# A nanobody against a Stackebrandtia phenazine biosynthesis protein, side chain by side chain

A phenylalanine stands out among the small alanines on a helical face of the phenazine biosynthesis protein from Stackebrandtia. Together with the N-terminal tail and some polar neighbours, it forms the site this nanobody addresses. Nothing here is measured: structures and binding effects alike are computational predictions.

Target: MTHPSPRQVWEACVNAAITGDIAAQTAFYAEDAVLEFPFLFADGLPNRFEGRAAIGEFFAAMQSGVGATGVRVDRENSTLTLHDTTDPEVLIAEIELAVEPAGTSRYVQVVRVRDGQIVSMRDYFAGAVTGIVTGILREAR

Starting nanobody: EVQLVESGGGLVQAGGSLRLSCVASGITISKRLLAWYRQPPGNERDWVATIVRPFELYADSVKGRFTVSRDNAKNTLYLQMNSLEPEDTATYYCWDKADDIWGQGTLVTVSS

Computed backbone of the complex, before any changes:
């Protein structure tokens, strides 16, 4: 049985995220997928979300929080570079976001796509992105 | 109860066109990831196209010839198939990812 490629899945998911389409973004995840933030070390905040339902709630909180802060992505000055690996299920994405007013942020995603679905998303963000995410999570509490 | 019912299959000459329909009940399709798959005779199911608003994904073999779409008012998924080739002969299925539900399929036969 064939499926959408990992690149097609990742690109569509990232584009859904950038446009704030939570339903589309969430739909690419497997029911039992895991979302992790390996560099998120903030007291009282989770850095691991298990299952599509929890992941969707997290995405909804991020979209709502970003909308409320006025922070926005400058797509023309942002780059997304996707690398294949020797494991056909695994991709590595290098992401450089131009974000106003926070400036440019760089981070890495390690993504496993199986049967046309994201089963594991490890989002290695730090710096300014950590401040944005933790601020939103604390506000949503 | 979620149900998906495909229709619109049939016999068509190579180079022709056909539109398949998949009517959903028990769910509202507007925000769901829905897909078309096809099973050629004696083979496994192959992915054809995926739609999740507003994103459309296509297998390389059908890109530029097939278009997936939906009518939210009719709760219906479509597959417009143009420039059909004998290799497109298969039973076509629609799929709802969220509930992992398949339709019963509709047969498309493309004659040379």
């Amino acid at each position: 049985m064939t499926h959408p490629s990992p690149r097609q899945v990742w690109e569509a998911c990232v584009n859904a995220a950038i446009t704030g389409d939570i339903a589309a973004q969430t739909a690419f995840y497997a029911e039992d997928a895991v979302l992790e933030f390996p560099f998120l070390f903030a007291d009282g905040l989770p850095n691991r979300f298990e299952g599509r339902a929890a992941i969707g709630e997290f995405f909804a909180a991020m979209q709502s929080g970003v909308g409320a802060t006025g922070v926005r992505v400058d797509r023309e000055n942002s780059t997304l570079t996707l690398h294949d690996t020797t494991d056909p299920e695994v991709l590595i994405a290098e992401i450089e976001l131009a974000v106003e007013p926070a400036g440019t942020s760089r981070y890495v995603q390690v993504v496993r796509v199986r049967d046309g679905q994201i089963v594991s998303m490890r989002d290695y963000f730090a710096g300014a992105v950590t401040g944005i995410v933790t601020g939103i999570l604390r506000e949503a509490r | 109860e979620v149900q998906l019912v495909e229709s619109g299959g049939g016999l068509v000459q190579a180079g022709g066109s056909l539109r398949l329909s998949c009517v959903a009940s028990g769910i509202t399709i507007s925000k769901r990831l829905l897909a078309w798959y096809r099973q050629p005779p004696g083979n496994e199911r192959d992915w054809v196209a995926t739609i999740v608003r507003p994103f459309e994904l296509y297998a390389d073999s059908v890109k530029g010839r097939f278009t997936v779409s939906r009518d939210n008012a009719k709760n219906t998924l479509y597959l417009q198939m143009n420039s059909l080739e004998p290799e497109d002969t298969a039973t076509y299925y629609c799929w709802d990812k969220a509930d992992d539900i398949w339709g019963q399929g509709t047969l498309v036969t493309v004659s040379s």

Numbering runs sequentially along each chain and follows no antibody scheme. At the start, the binder's framework holds the target's tail, its CDR1 and CDR2 loops cover the patch around target Phe28, and CDR3 reaches toward target Gln117. Each candidate is made from the running best.

## 1. Isoleucine in place of Val52

If isoleucine replaces Val52 in the binder's CDR2, binding is predicted to weaken. Both side chains rest on target Ala24 and Phe28. Binder Asp46 gains a hydrogen bond to target Thr2, but binder Lys31 leaves target Ala23, so the extra carbon may be disturbing a snug fit. Valine stays.

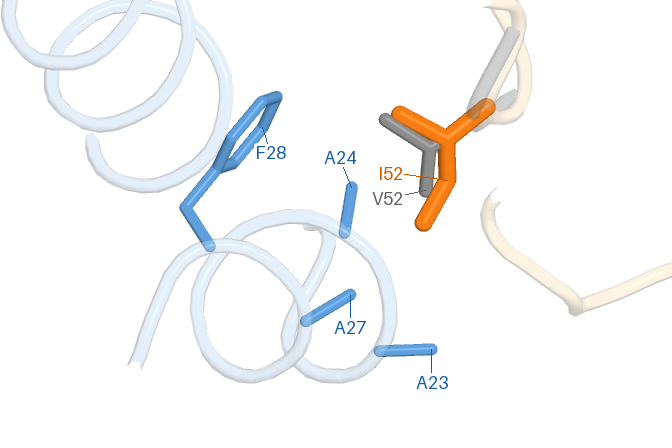
Isoleucine (orange) in place of Val52 (gray), with target Ala23, Ala24, Ala27 and Phe28 (blue). Each close-up shows one of several predicted models, with close polar atoms joined by dashes; the discussion ignores those that don't recur across predictions.

## 2. Serine in place of Lys97

After serine replaces Lys97 in CDR3, the binder is expected to hold on far more loosely than the running best does. Lysine hydrogen-bonds to target Gln117 and the backbone of Ala27 and Tyr29, though it lies near the target's similarly charged Arg52. The serine variant cannot be placed reliably, perhaps because serine is too short to reach those partners. It is dropped.

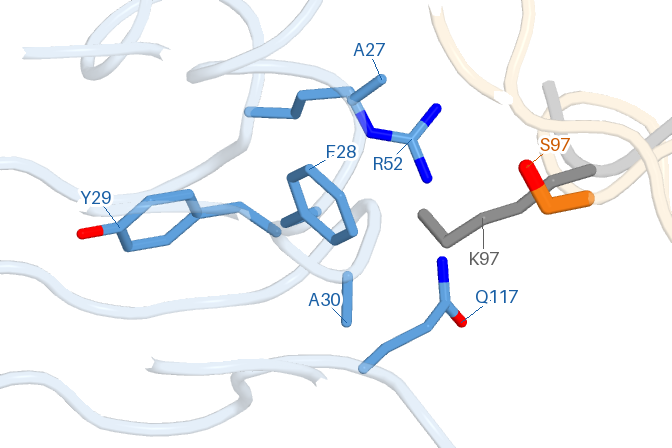
Serine in place of Lys97, with target Ala27, Tyr29, Arg52 and Gln117.

## 3. Proline in place of Ala98

With proline in place of CDR3's Ala98, predicted binding deteriorates sharply relative to the running best. Alanine only grazes target Arg52, so its contacts do not explain why the variant has no dependable binding arrangement. Proline restricts the backbone and could misalign neighbouring Lys97. Alanine remains.

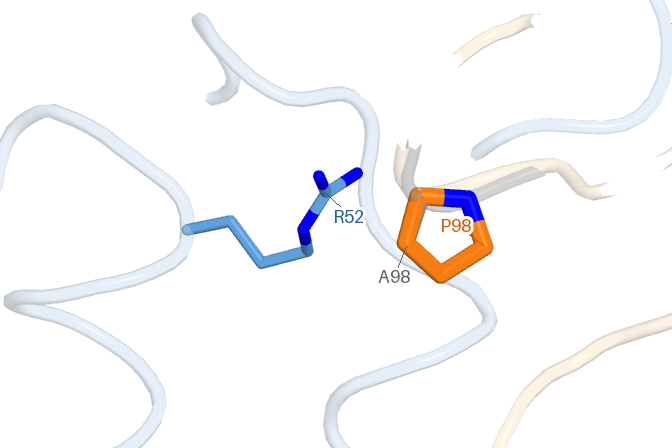
Proline in place of Ala98, with target Arg52.

## 4. Phenylalanine in place of Leu33

If phenylalanine replaces Leu33 in CDR1, modelled binding weakens. The ring meets target Ala27 and Phe28 as leucine does, while binder Lys31 loses target Ala23. The larger, flatter side chain finds no new partner and may push the loop outward. Leucine is retained.

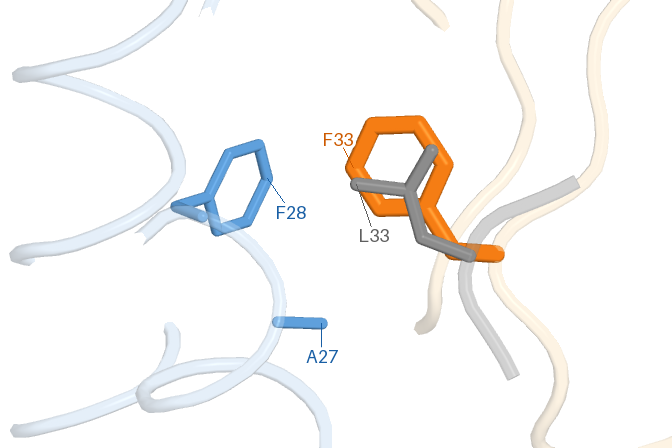
Phenylalanine in place of Leu33, with target Ala27 and Phe28.

## 5. Serine in place of Arg53, valine in place of Leu57

After CDR2 takes serine at 53 and valine at 57, the predicted hold is looser than that of the running best. Arginine's salt bridge with target Asp21 gives way to a glancing touch. Valine meets target Gln8, whereas leucine reaches Ala12 and Phe28. Either loss could outweigh the contacts gained elsewhere, and neither mutation is kept.

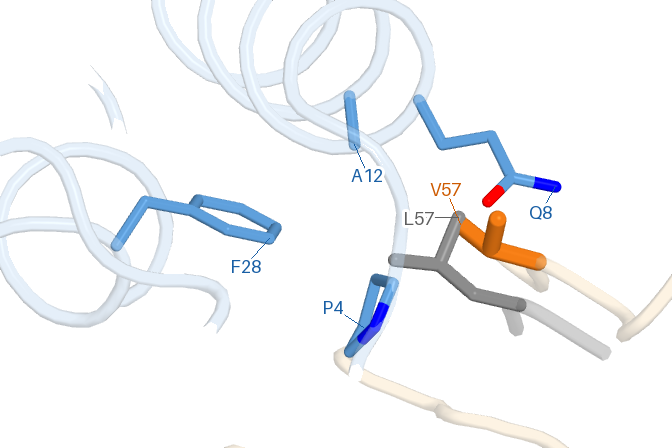
Valine in place of Leu57, with target Pro4, Gln8, Ala12 and Phe28.

## 6. Proline in place of Val52, aspartate in place of Leu57

With proline at 52 and aspartate at 57 in CDR2, computed binding deteriorates greatly. Both original residues lie against target Phe28, and without them no convincing complex emerges. Proline may distort the loop, and aspartate brings charge to a nonpolar surface, but their effects cannot be separated. Both are discarded.

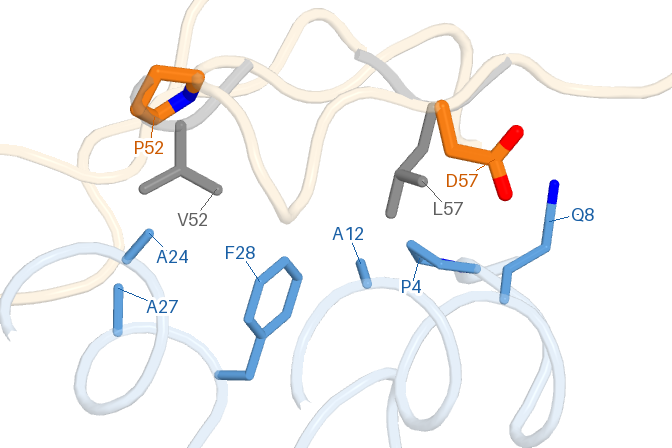
Proline at 52 and aspartate at 57, overlaid on the earlier design's pose, with target Ala12, Ala24 and Phe28.

## 7. Phenylalanine in place of Lys31, asparagine in place of Arg53

If phenylalanine enters CDR1 at 31 and asparagine enters CDR2 at 53, binding is predicted to weaken greatly. In the running best, lysine leans on target Ala23 and arginine pairs with target Asp21. The variant's placement is too uncertain to show which mutation matters, so the starting design stands.

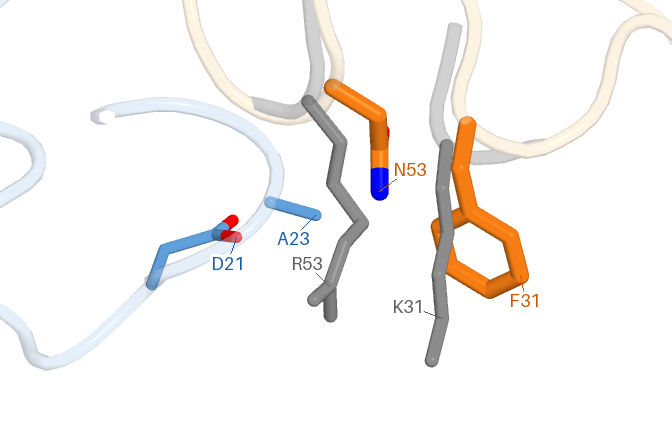
Phenylalanine in place of Lys31 and asparagine in place of Arg53, with target Asp21 and Ala23.

## 8. Glutamine in place of Lys97

After glutamine replaces Lys97 in CDR3, the binder is predicted to hold on far more tightly than the running best does. Glutamine gives up the bond to target Tyr29 but keeps hydrogen bonds to Gln117 and the Ala27 backbone. Binder Asp46 also gains one to target Thr2. The likely advantage is that a long, neutral amide reaches these partners without repelling target Arg52. This becomes the running best.

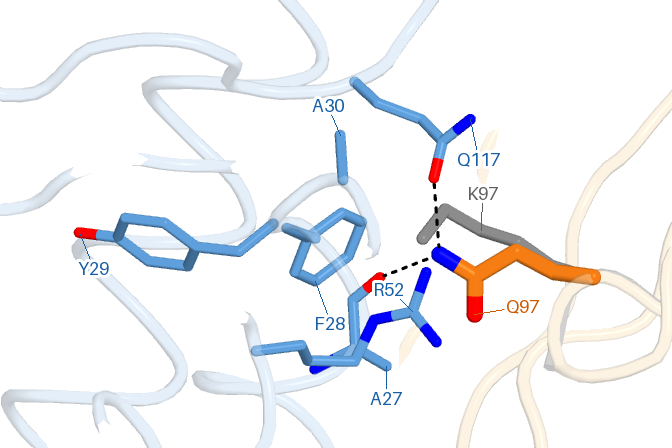
Glutamine in place of Lys97, with target Ala27, Tyr29, Arg52 and Gln117.

## 9. Histidine in place of Gln97

With histidine in place of Gln97, predicted binding deteriorates steeply. Where glutamine links target Ala27 and Gln117, the variant yields no trustworthy structure of the complex. Histidine can form hydrogen bonds too, but its rigid ring probably cannot present them at the same angles. Glutamine stays.

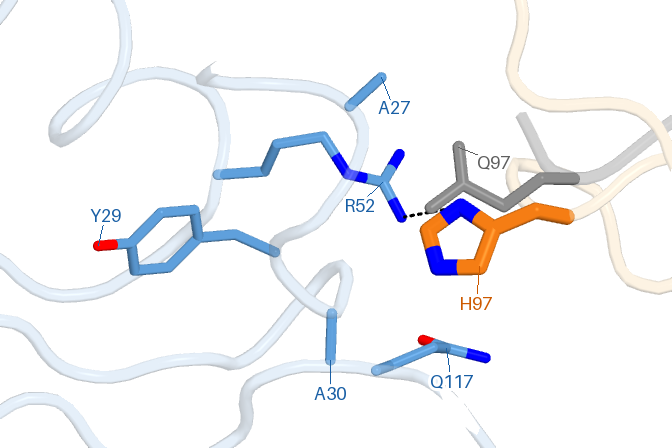
Histidine in place of Gln97, with target Ala27, Arg52 and Gln117.

## 10. Serine in place of Phe55

If serine replaces Phe55 in CDR2, binding is expected to improve. Phenylalanine lies across target Asn15, Ala16, Asp21 and Ala24. Serine instead touches target Ala12, and binder Pro54 takes over the contacts with Asn15 and Ala16. This partly polar surface may be a poor home for a greasy ring. Although binder Gln97 loses its bond to target Gln117 in this model, serine is carried forward.

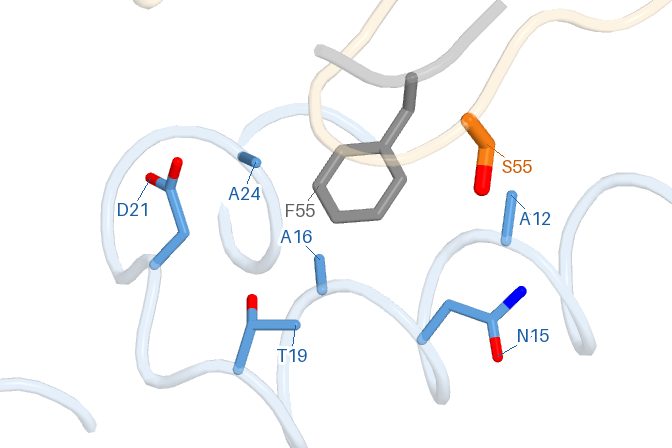
Serine in place of Phe55, with target Ala12, Asn15, Ala16, Asp21 and Ala24.

## 11. Asparagine in place of Leu33

After asparagine replaces Leu33 in CDR1, the modelled hold is much looser. Asparagine still touches target Ala27 and adds a hydrogen bond to the Ala24 backbone, but it loses Phe28. An amide must shed water to make such a bond, which apparently leaves too little gain to replace leucine's nonpolar packing. Leucine remains.

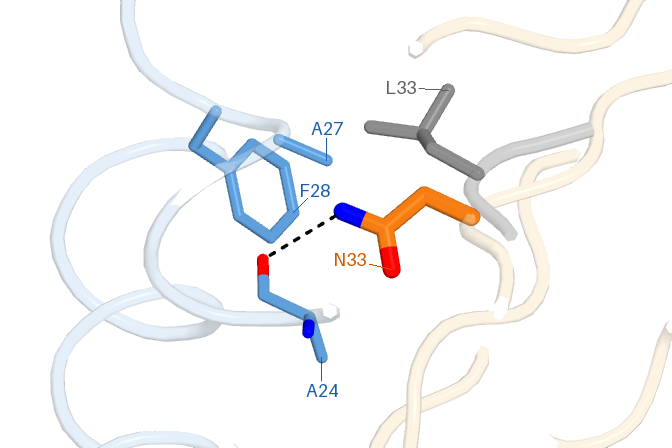
Asparagine in place of Leu33, with target Ala24, Ala27 and Phe28.

## 12. Leucine in place of Val52

With leucine in place of CDR2's Val52, predicted binding falls far below that of the running best. Target Ala24 and Phe28 remain its partners, and binder Pro54 even gains target Thr19, so the contacts do not explain the drop. Taken with the isoleucine result, it suggests little room for anything larger than valine, which stays.

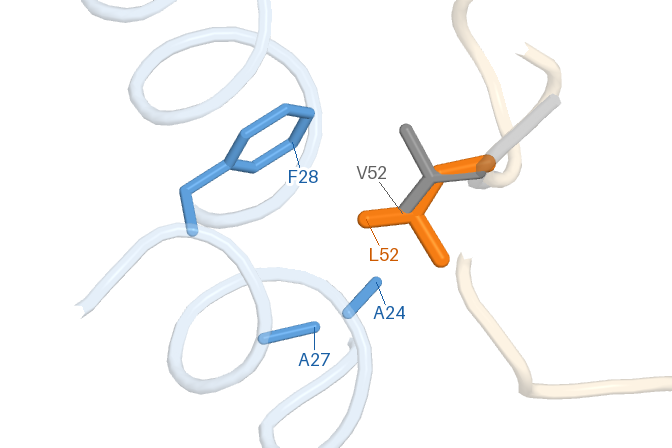
Leucine in place of Val52, with target Ala24, Ala27 and Phe28.

## 13. Asparagine in place of Arg53, aspartate in place of Pro54

If CDR2 takes asparagine at 53 and aspartate at 54, binding is predicted to improve. Asparagine nestles against target Asp21, replacing the salt bridge with a hydrogen bond. Aspartate gives up proline's contacts with target Asn15 and Ala16 and only brushes Asp21.

Meanwhile, binder Ser55 and Leu57 settle onto target Phe28, and binder Gln97 regains its bond to target Gln117. The loop may simply seat better. Credit belongs to the pair, especially as the same asparagine features in the much weaker prediction for candidate 7. Both mutations join the running best.

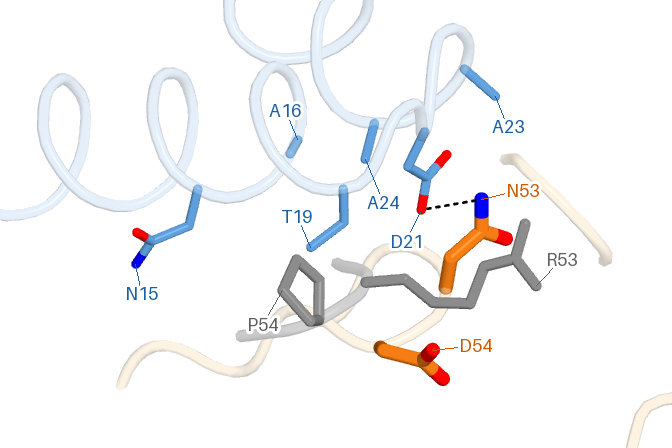
Asparagine in place of Arg53 and aspartate in place of Pro54, with target Asn15, Ala16 and Asp21.

## 14. Threonine in place of Gln97

After threonine replaces Gln97 in CDR3, the binder is expected to hold on far more loosely. The hydrogen bonds to target Ala27 and Gln117 disappear, and threonine scarcely reaches Gln117. New framework contacts with the target's tail do not compensate. Like serine, threonine appears too short, so glutamine is kept.

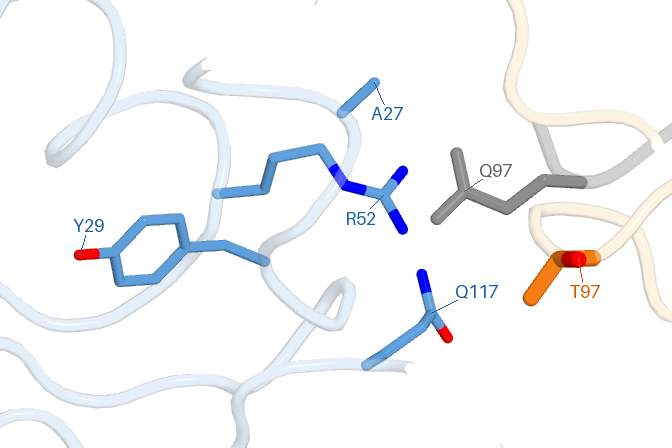
Threonine in place of Gln97, with target Ala27, Tyr29, Arg52 and Gln117.

## 15. Histidine in place of Ser55

With histidine in place of CDR2's Ser55, predicted binding is essentially unchanged. Histidine trades serine's contact with target Phe28 for packing against Asn15, Ala16 and Ala24 and a hydrogen bond to Asp21. A ring can evidently fit, so serine's advantage over phenylalanine may owe more to polarity than to size. The running best keeps serine.

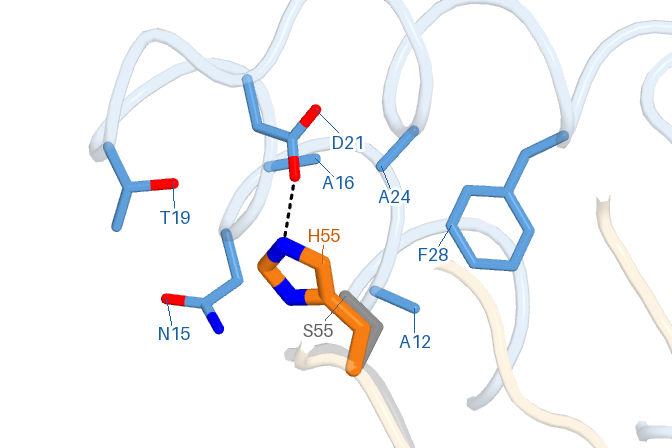
Histidine in place of Ser55, with target Asn15, Ala16, Asp21, Ala24 and Phe28.

## 16. Proline in place of Leu33, tyrosine in place of Ser55

If proline enters CDR1 at 33 and tyrosine enters CDR2 at 55, computed binding weakens greatly. Proline touches target Ala24 as well as leucine's partners, Ala27 and Phe28. Tyrosine leaves target Phe28 for Glu11, Ala12 and Asn15, hydrogen-bonding to Glu11.

The whole binder shifts, however: its Lys31 and Val52 lose target Ala23 and Ala24 respectively, and its Tyr37 loses a hydrogen bond to target His3. Either mutation could drive the move, and neither is adopted.

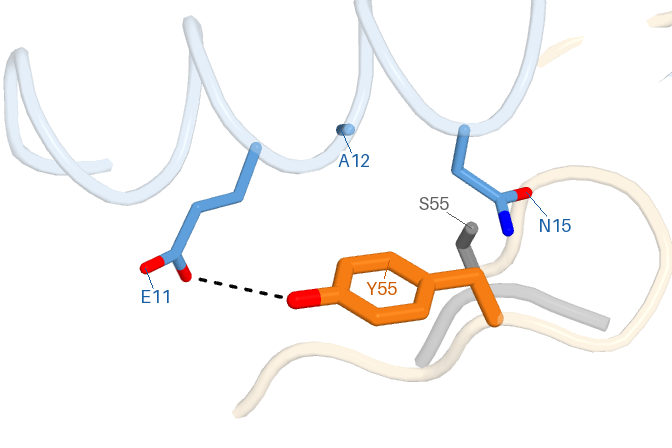
Tyrosine in place of Ser55, with the old binder overlaid on the new pose beside target Glu11, Ala12 and Asn15.

## What this target wants from a binder

The overall best is candidate 13, carrying Asn53, Asp54, Ser55 and Gln97. It is predicted to bind far better than the starting nanobody, and its interface is modelled with confidence.

Final nanobody: EVQLVESGGGLVQAGGSLRLSCVASGITISKRLLAWYRQPPGNERDWVATIVNDSELYADSVKGRFTVSRDNAKNTLYLQMNSLEPEDTATYYCWDQADDIWGQGTLVTVSS

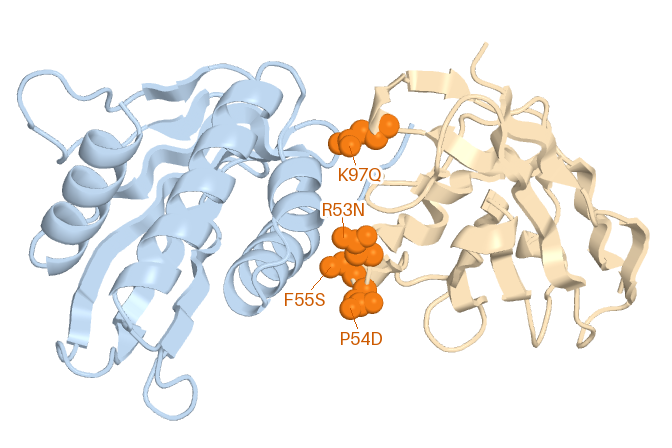
The final complex, with the target in pale blue, the binder in pale orange and the mutated side chains as orange spheres.

The predictions favor closely fitted aliphatic side chains around target Phe28: leucine at binder position 33, valine at 52 and probably leucine at 57, which is only ever changed alongside another residue. Extra bulk at 33 or 52 is disfavored, as is a polar amide at 33.

At binder position 97 they favor glutamine, which can reach target Ala27 and Gln117 without carrying a positive charge next to Arg52. Short side chains and histidine fare poorly there, as does proline next door at 98.

Near target Asp21 they favor a polar stretch of CDR2, with Asn53 and Asp54 together and serine or histidine at 55. The binder's framework residues Tyr37, Glu44 through Trp47, and Trp102 hold the target's tail, though no candidate tests alternatives. Across the site, a new contact is no guarantee of better predicted binding, particularly when it costs the fit around target Phe28.